# Fitting a minibinder to ribosomal RNA large subunit methyltransferase E

The target, ribosomal RNA large subunit methyltransferase E: MPSRSKSSQRWLKEHFADPFVKKAQAEGMRSRAAYKLEELLQRDRLLKPGMVVVDLGAAPGGWSQQVRKSMGASGRVVALDILEMPPLAGVEFLHGDFREQAVLSEFEAMLGDVPVDLVLSDMAPNKSGMDAVDQPRMMHLAELAMEFADTHLKVGGAFLIKLFQGVGSDDYIRELRRRYEKVTIRKPAASRKRSAEVYVLGQGKRAQIK

The starting binder, 76 residues long: GEEDLTPDERAYYRGRSRRDALEEELLDTVEDLLLNTGHALESIENGDDPKEVIVWVRLVIMYADEAIFLLEALAQ

The two are predicted to dock like this:
């Protein structure tokens, strides 16, 4: 009854020889995005004990995991994704499609009537393999995240979203500048140097504009 | 104006080639694919409920699909 078990263990060792993957798995990390967010949370001092943080596009849970770790036992982390993810202690999670009104209503009920301190968004659509279809879907989700933040984020609160440069992204950033006192584009050191991903941070959400 | 931009903002507005961006995203995607495959294997080894293992495997499938999308874009 030998060999397959021993052969499987050797295969696992070879596949986890990469220092990053080996360390990340030992730490229980769910996504490389957690390192990127850790840097931003510290650099911009976005978290304080007791905050209510919403994580849109949470699966597999890397951002939620990092927020929970950074914030300690206090506050709330309320997460949503169209993809299911394994539970994270201290994270309230809704599995659903944010584009559906019924899901949004359920999420709002779960969140409750509380001011949100920080909204995070890393939502992406299901890929079709057609760029002309996928890019508009990505920007549509980003617009929904901005509208969610406009509704639920407290005045003075912060909104952080991952974007890629492309059609519509400059207009999106311009619109954030109308809604937030300060808008900053961040490229974390943990991001690969040549990646086009950027994080757009809106701080100081303005009072409602007619 | 632009003279008030941070180094990060200046890098964003200079842009990068689409190919460089796709290659970097592909690397991140494949690393996350491998990481979540490791979680699936660990879950199996721990004797976790098969329903939990399936959730990990669905995440692996999502990353694999994303990698294919990126590779197709690079192949154009």
């Amino acid at each position: 009854m030998p060999s397959r078990s021993k052969s499987s263990q050797r295969w696992l060792k070879e596949h986890f020889a990469d220092p990053f993957v080996k360390k990340a798995q030992a730490e229980g990390m769910r996504s490389r995005a957690a390192y990127k967010l850790e840097e931003l949370l510290q650099r911009d001092r976005l978290l304080k004990p007791g905050m209510v943080v919403v994580d849109l596009g949470a699966a597999p849970g890397g951002w939620s995991q990092q927020v929970r770790k950074s914030m300690g036992a206090s506050g709330r982390v309320v997460a949503l994704d169209i993809l299911e993810m394994p539970p994270l202690a201290g994270v309230e999670f809704l599995h659903g499609d944010f584009r559906e009104q019924a899901v949004l209503s359920e999420f709002e009920a779960m969140l409750g009537d509380v001011p949100v301190d920080l909204v995070l968004s890393d939502m992406a659509p299901n890929k079709s393999g057609m760029d002309a279809v996928d890019q508009p879907r990505m920007m549509h989700l980003a617009e929904l995240a901005m509208e969610f933040a406009d509704t639920h984020l407290k005045v003075g609160g912060a909104f952080l979203i991952k974007l890629f440069q492309g059609v519509g992204s400059d207009d999106y950033i311009r619109e954030l500048r109308r809604r937030y006192e300060k808008v900053t584009i961040r490229k974390p050191a943990a991001s690969r140097k040549r990646s086009a991903e950027v994080y757009v941070l809106g701080q100081g959400k303005r009072a409602q504009i007619k | 104006g632009e003279e008030d931009l941070t180094p990060d903002e200046r890098a964003y507005y200079r842009g990068r080639s689409r190919r460089d961006a796709l290659e970097e995203e592909l690397l991140d995607t494949v690393e996350d694919l491998l990481l979540n495959t490791g979680h699936a294997l660990e879950s199996i080894e721990n004797g976790d409920d098969p329903k939990e293992v399936i959730v990990w495997v669905r995440l692996v499938i999502m990353y694999a699909d994303e990698a294919i999308f990126l590779l197709e874009a690079l192949a154009q």

The site is rich in arginine and lysine, with nonpolar patches in between. Binder helix 1 lies against the strand carrying target Ile185. Helix 2 runs from the basic loop around target Arg192 toward target Arg30, and helix 3 faces the loops holding target Pro60, Pro86 and Lys127.

All structures and effects on binding described here are computed, with none measured in an experiment. Each step mutates the baseline, the best binder so far, and is compared with it.

## The middle of helix 2

Step 1. What happens when binder Asp28 is mutated to Leu?

Result: The predicted effect is negative, and the starting design remains the baseline. Asp28 forms salt bridges with target Arg32, Lys36 and Arg192, despite lying near the like charge of target Glu197. Leucine is similar in size but cannot pair with these basic groups, which may be why the variant cannot be placed reliably on the target.

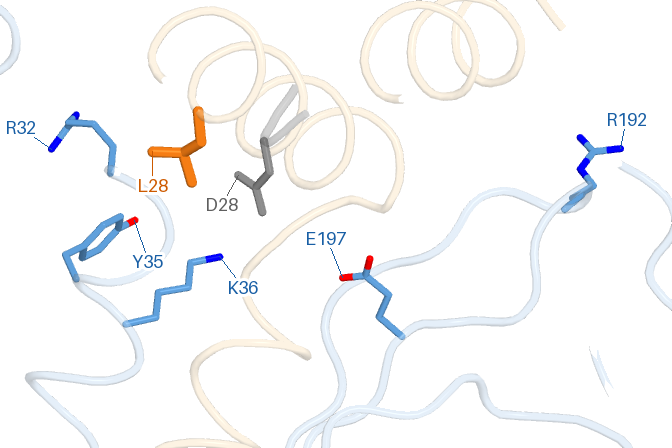
Asp28 to Leu, with the old side chain gray, the new one orange, and target residues including Arg32, Lys36 and Arg192 blue. The close-ups each come from a single predicted structure, whose polar contacts are dashed; the text goes by what most predictions agree on, which may be fewer bonds.

Step 2. How does Asp28 to Val fare?

Result: This variant is less likely to bind, by the model, so Asp28 stays. Again no dependable binding arrangement emerges. With nonpolar side chains of different shapes both faring poorly, the missing charge is the likelier cause.

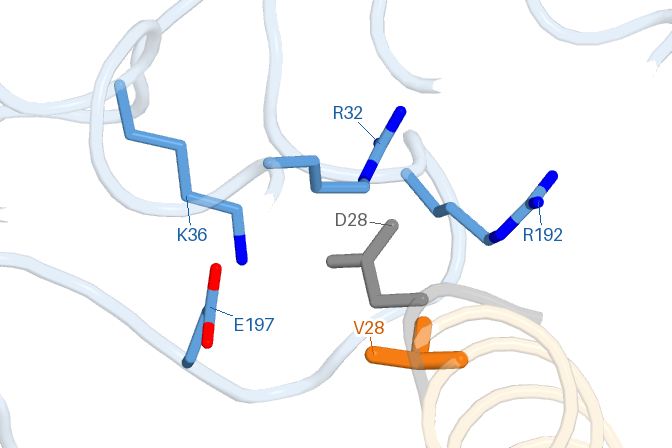
Asp28 to Val among target Arg32, Lys36, Arg192 and Glu197.

## The face formed by helices 2 and 3

Step 3. What comes of pairing Leu35 to Ile with Glu66 to Gln?

Result: The predicted effect is positive, and both mutations enter the baseline. In helix 2, Ile35 keeps leucine's contacts with target Ala24, Arg30 and Ser31 while giving up Gln25 and Met29. In helix 3, Gln66 still rests against target Lys127 and adds a hydrogen bond to its backbone. An amide can donate such a bond where a carboxylate cannot, though either mutation could account for the gain.

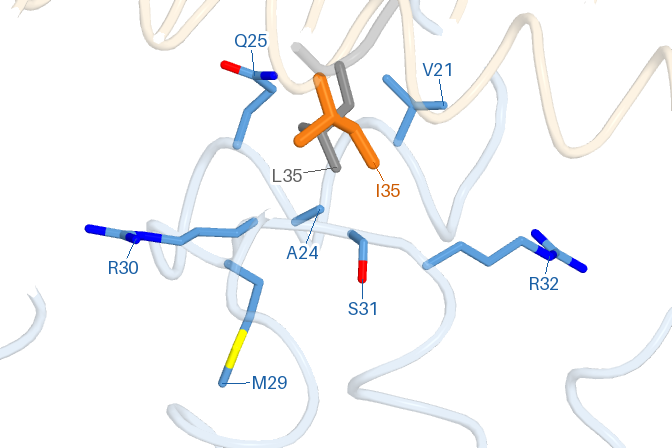
Leu35 to Ile beside target Ala24, Gln25, Met29, Arg30 and Ser31.

Step 4. Does Leu34 to Lys make a difference?

Result: The predicted effect is about neutral, and Leu34 is retained. It only grazes target His15 and Gln25, and lysine only grazes Gln25. This edge of helix 2 appears able to accept a charge without gaining from it.

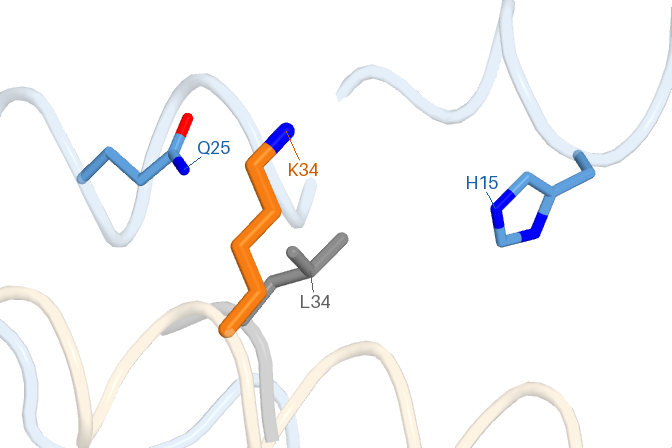
Leu34 to Lys near target His15 and Gln25.

Step 5. What does Tyr63 to Val do in helix 3?

Result: By the model, binding becomes less likely, and the mutation is set aside. The tyrosine lies against target Pro60, whereas valine makes no lasting contact. Aromatic rings pack well on proline, and valine is probably too short to reach. Some packing appears elsewhere, but the salt bridges from binder Arg18 to target Asp131 and binder Glu25 to target Lys127 disappear.

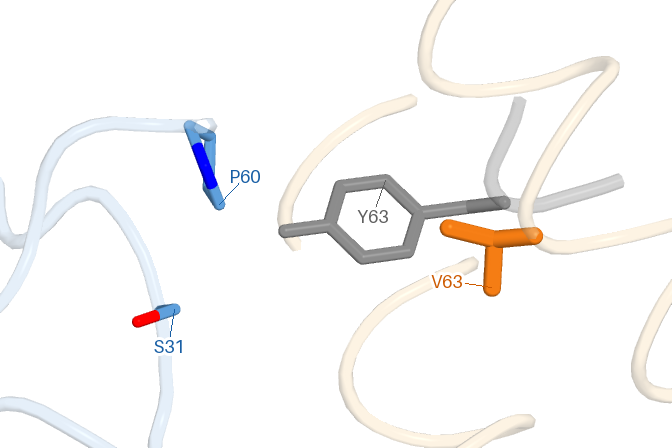
Tyr63 to Val with target Ser31 and Pro60.

Step 6. What if Glu24 to Asp accompanies Asp28 to Leu?

Result: The predicted effect is strongly negative, so neither is kept. In the baseline, Glu24 lies along target Arg192, Arg194 and Ser195, while Asp28 pairs with the neighbouring basic cluster. The variant has no trustworthy placement. Leu28 is already unfavorable alone, and shortening residue 24 may add to the damage.

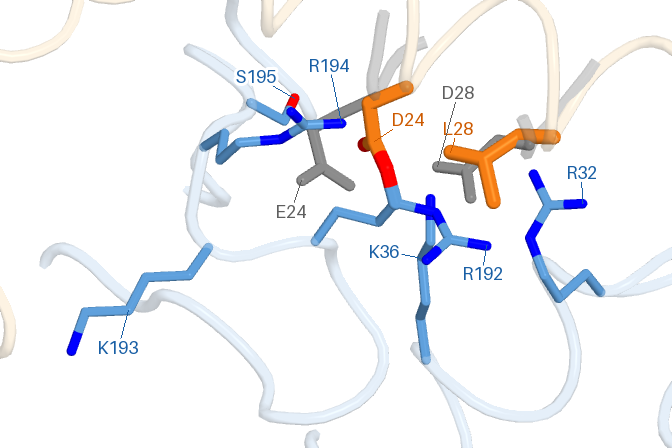
Glu24 to Asp and Asp28 to Leu near target Arg32, Lys36, Arg192 and Arg194.

Step 7. How does the design respond to His39 to Leu with Trp56 to Tyr?

Result: It is less likely to bind, by the model, and the baseline holds. His39, in helix 2, touches target Gly28 and hydrogen bonds to the backbone of target Met29. Leucine's side chain cannot make that bond and leans on target Arg30 instead. In helix 3, Trp56 spans target Arg30 and Pro86, while the smaller tyrosine reaches only the proline. Either loss could matter.

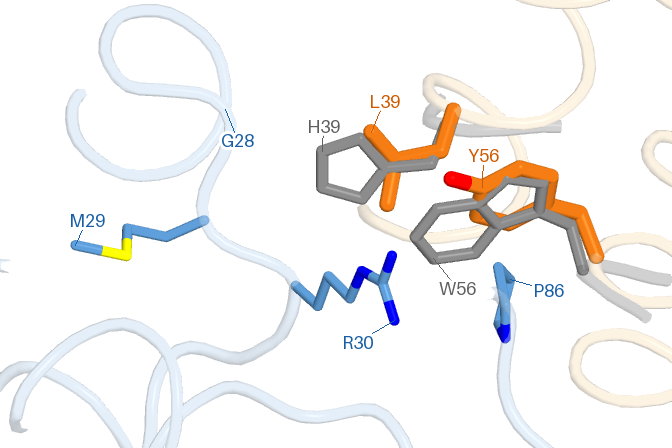
His39 to Leu and Trp56 to Tyr with target Gly28, Met29, Arg30 and Pro86.

## The edge of helix 1

Step 8. What follows from Tyr13 to Arg?

Result: The model finds binding about as likely as before, and Tyr13 stays. The ring merely brushes target Gln165, Asp170 and Ile185, and arginine finds no steady partner. There seems to be little here to lose.

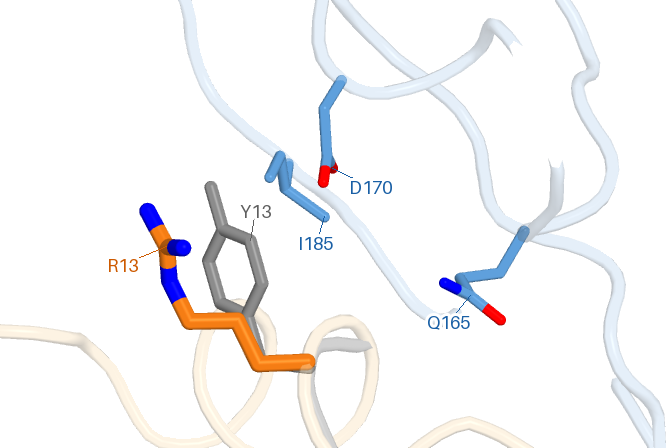
Tyr13 to Arg near target Gln165, Asp170 and Ile185.

## Helix 3 and the target's loops

Step 9. What is the effect of Met62 to His together with Phe69 to Ile?

Result: The pair has a positive predicted effect and is carried forward. His62 sits against target Leu83, as methionine does. Ile69 preserves the contact with target Lys127 and extends it to Ser128, while binder Gln66 gains target Asn126 and binder Ile35 gains target Val21. The smaller residue at 69 may let the helix fit this loop better, but neither mutation is tested alone.

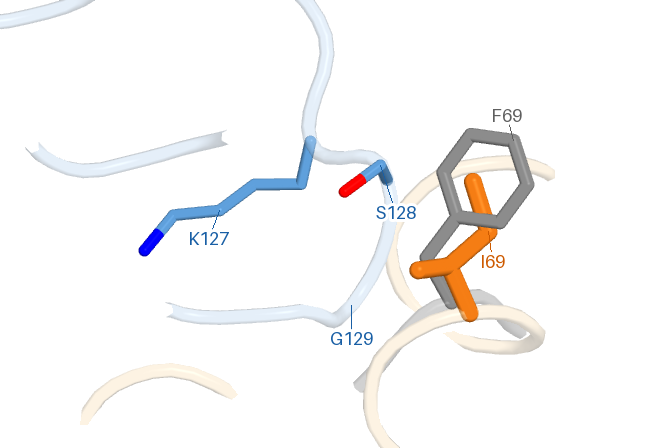
Phe69 to Ile beside target Lys127, Ser128 and Gly129.

Step 10. What about Leu59 to Glu with His62 to Trp?

Result: The variant is far less likely to bind, by the model, and is dropped. In the baseline, Leu59 covers target Pro60 and His62 meets target Leu83; after mutation, the binder's position is uncertain. A carboxylate is costly to bury against nonpolar surface, and tryptophan may be too bulky, but these possible causes cannot be separated.

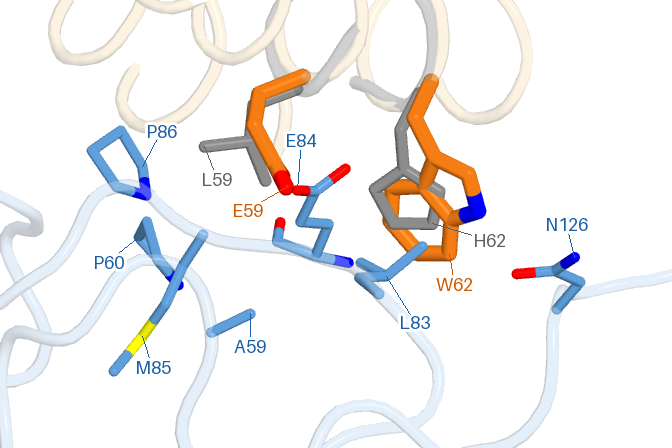
Leu59 to Glu and His62 to Trp, laid onto the earlier design's pose, near target Pro60 and Leu83.

## Helix 1 and the loop after it

Step 11. How does Arg16 to Thr play out?

Result: Binding is more likely, by the model, and Thr16 joins the baseline. Arginine in this binder loop hydrogen bonds to the backbone of target Lys193 and touches target Arg194 and Ala196, but brings its positive charge close to target Lys187. Threonine nestles against target Ser195 and Ala196, bonding to the Ser195 backbone. It probably helps by removing repulsion while still supplying a hydrogen bond.

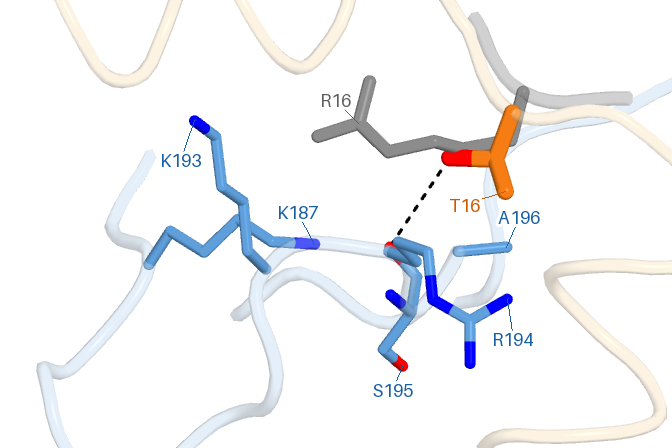
Arg16 to Thr with target Lys187 and Lys193 through Ala196.

Step 12. Where does Tyr12 to Asn leave the design?

Result: The predicted effect is negative, so tyrosine remains. Tyr12 packs among target Gln165, Asp170, Ile173, Ile185 and Val198, and hydrogen bonds to target Ser169 and Asp170. Asparagine touches only target Lys187. The binder shifts, and its Asp8 loses its hold on target Arg43, Arg186 and the Lys187 backbone. This suggests that a large ring with a polar tip anchors helix 1 in a partly nonpolar, partly polar pocket.

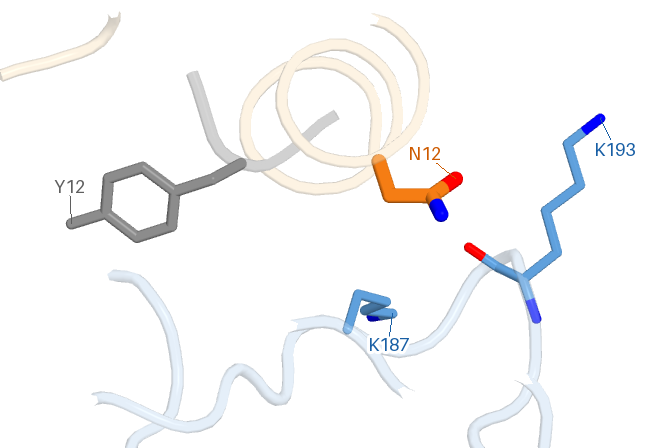
Tyr12 to Asn, with the old binder laid onto the new pose, near target Lys187 and Lys193.

## Helix 2 and its neighbouring helices

Step 13. What happens with Asp8 to His plus Ile35 to Thr?

Result: A large negative effect is predicted, and the baseline is unchanged. Asp8 forms a salt bridge with target Arg43 and bonds to the backbone of target Lys187, whereas histidine holds no stable contact. Ile35 packs against target Ala24, Arg30 and Ser31, a patch the smaller, more polar threonine only skims. Binder Thr16 and Asn36 also lose hydrogen bonds to the target backbone. Loosening separate regions at once may explain the size of the drop.

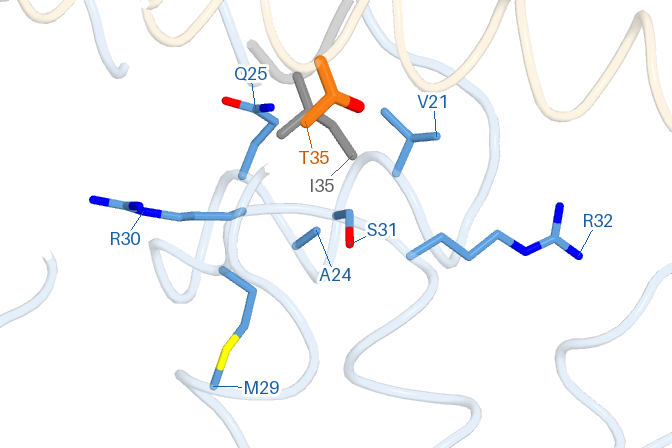
Ile35 to Thr beside target Val21, Ala24, Arg30 and Ser31.

Step 14. How do Glu31 to Phe, Leu34 to Val and Gln66 to Asn add up?

Result: Little change is predicted, and none is adopted. Phe31 gives up salt bridges with target Arg32 and Arg192, but escapes the like charge of target Asp18 and packs against target Phe20, Val21, Ala24 and Arg32. Binder residue 34 stays marginal, and the shorter Asn66 loses the backbone bond to target Lys127. Gains and losses may cancel.

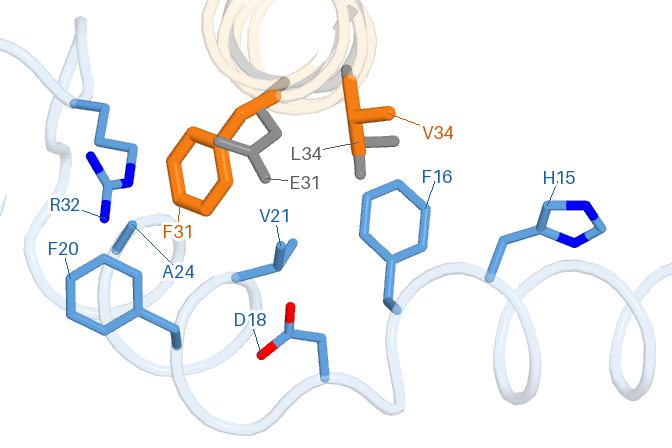
Glu31 to Phe and Leu34 to Val near target Asp18, Phe20, Val21 and Arg32.

Step 15. What do Glu24 to Ala, Glu31 to Asp and Leu34 to Gln do together?

Result: Their predicted effect is positive, and this variant becomes the baseline. Ala24 stays against target Arg192 and Ser195 but sheds glutamate's salt bridges to target Arg192 and Arg194. Asp31 retains the bridges to target Arg32 and Arg192. Gln34 settles on target Val21, which leucine scarcely reaches, and binder Tyr12 adds packing with target Ser169. The contacts do not clearly explain the gain or single out a mutation.

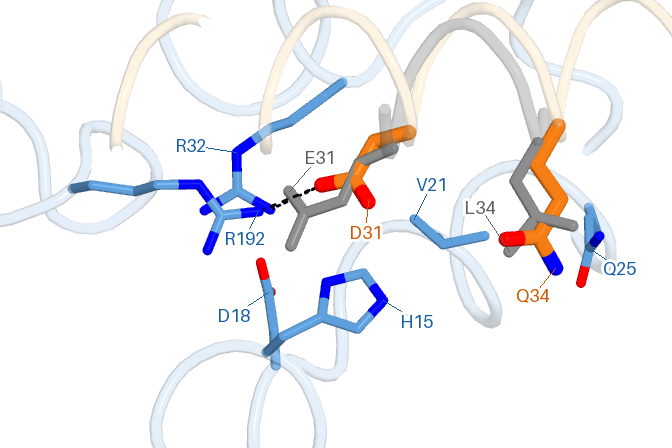
Glu31 to Asp and Leu34 to Gln with target Asp18, Val21, Arg32 and Arg192.

Step 16. What results from Asp8 to Ala, Glu25 to Asp and Asp28 to Glu?

Result: The variant is about equally likely to bind, by the model, so the baseline stands. Ala8 loses the salt bridge to target Arg43 but packs against target Ile185 and Arg186. Asp25 still pairs with target Lys127. Glu28 keeps the bridge to target Lys36, though not those to Arg32 and Arg192. Preserving the negative charges at 25 and 28 may be what makes the set tolerable.

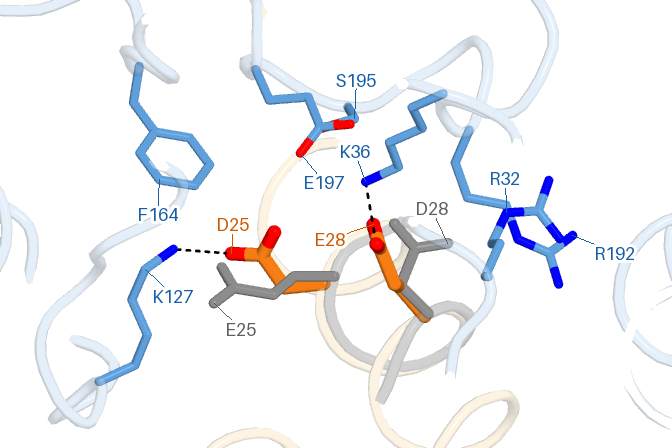
Asp28 to Glu and Glu25 to Asp among target Arg32, Lys36, Lys127 and Arg192.

Step 17. What does Glu52 to Ile bring to helix 3?

Result: The predicted effect is essentially neutral, and Glu52 is kept. Glutamate makes glancing contact with target Pro86, while isoleucine rests on target Pro87. That packing may be offset elsewhere, as binder Asp32 loses a hydrogen bond to target Ser31 and binder His39 loses touch with target Arg30.

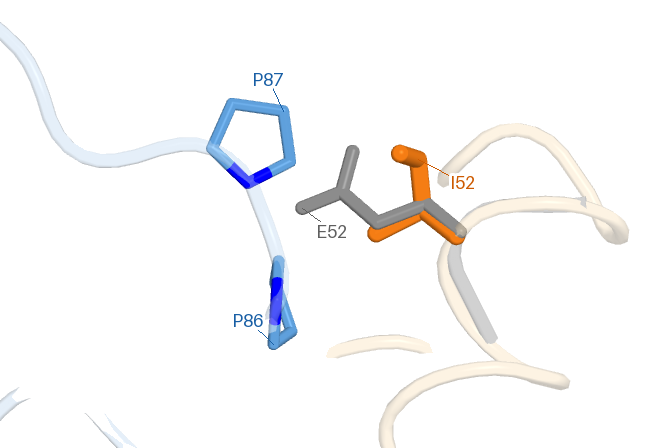
Glu52 to Ile beside target Pro86 and Pro87.

Step 18. How does the combination of Glu25 to Lys, Leu27 to Met and Asp28 to Leu fare?

Result: By the model, it makes binding less likely and is not kept. Lys25 trades a salt bridge with target Lys127 for a position near the like charge of target Lys162. Met27 preserves leucine's contacts with target Trp11, His15 and Arg192. Leu28 touches target Arg192 but forms no salt bridges. Removing acids from this basic surface is the probable cause, consistent with the earlier mutations at 28.

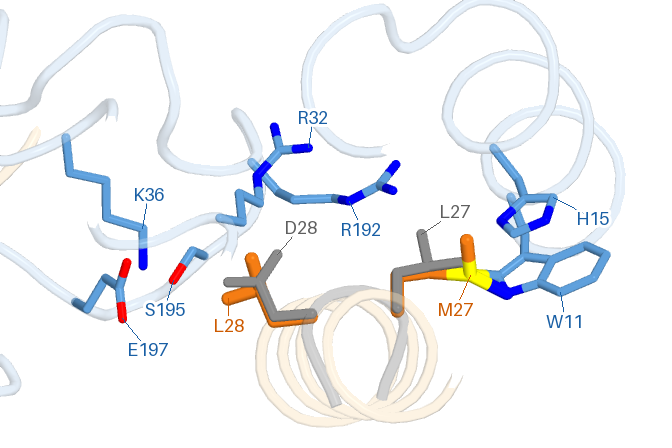
Asp28 to Leu and Leu27 to Met with target Trp11, His15, Arg32, Lys36 and Arg192.

## The whole interface

The best design overall is the one from step 15: GEEDLTPDERAYYRGTSRRDALEAELLDTVDDLQINTGHALESIENGDDPKEVIVWVRLVIHYADQAIILLEALAQ

It carries Arg16 to Thr, Glu24 to Ala, Glu31 to Asp, Leu34 to Gln, Leu35 to Ile, Met62 to His, Glu66 to Gln and Phe69 to Ile. By the model, it is far more likely to bind than the starting design, and its interface is predicted with confidence.

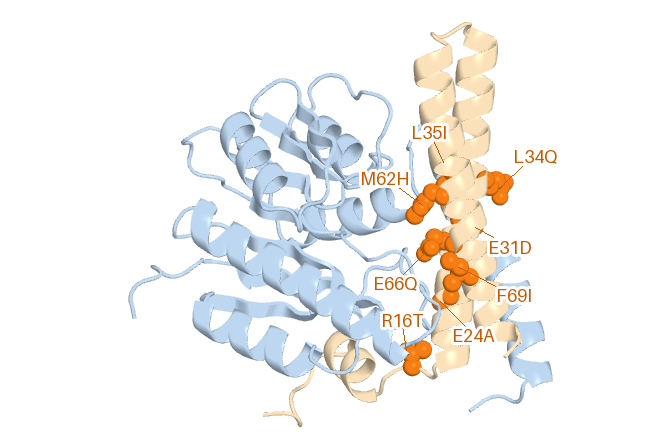
The final complex, with the target pale blue, the binder pale orange and side chains that differ from the start as orange spheres.

The predictions favor an acid at binder position 28, facing target Arg32, Lys36 and Arg192. They also favor tyrosine at 12 for the pocket by target Ile173, tyrosine at 63 over valine, and a small, neutral hydrogen-bonding residue such as threonine at 16.

Evidence from combined mutations is less specific. On the binder, it supports nonpolar packing from Ile35, Trp56, Leu59 and Ile69, hydrogen bonds to the target backbone from His39 and Gln66, and an acid at 25. Ala24, Asp31 and Gln34 are favored as a group, and His62 alongside Ile69. Positions 13, 34 and 52 tolerate the alternatives tried.

The predictions argue against nonpolar residues at 28, positive charge beside the target's lysines, and shrinking the aromatic residues at 12 and 63. More tentatively, they discourage adding charge and bulk where helix 3 meets target Pro60 and Leu83.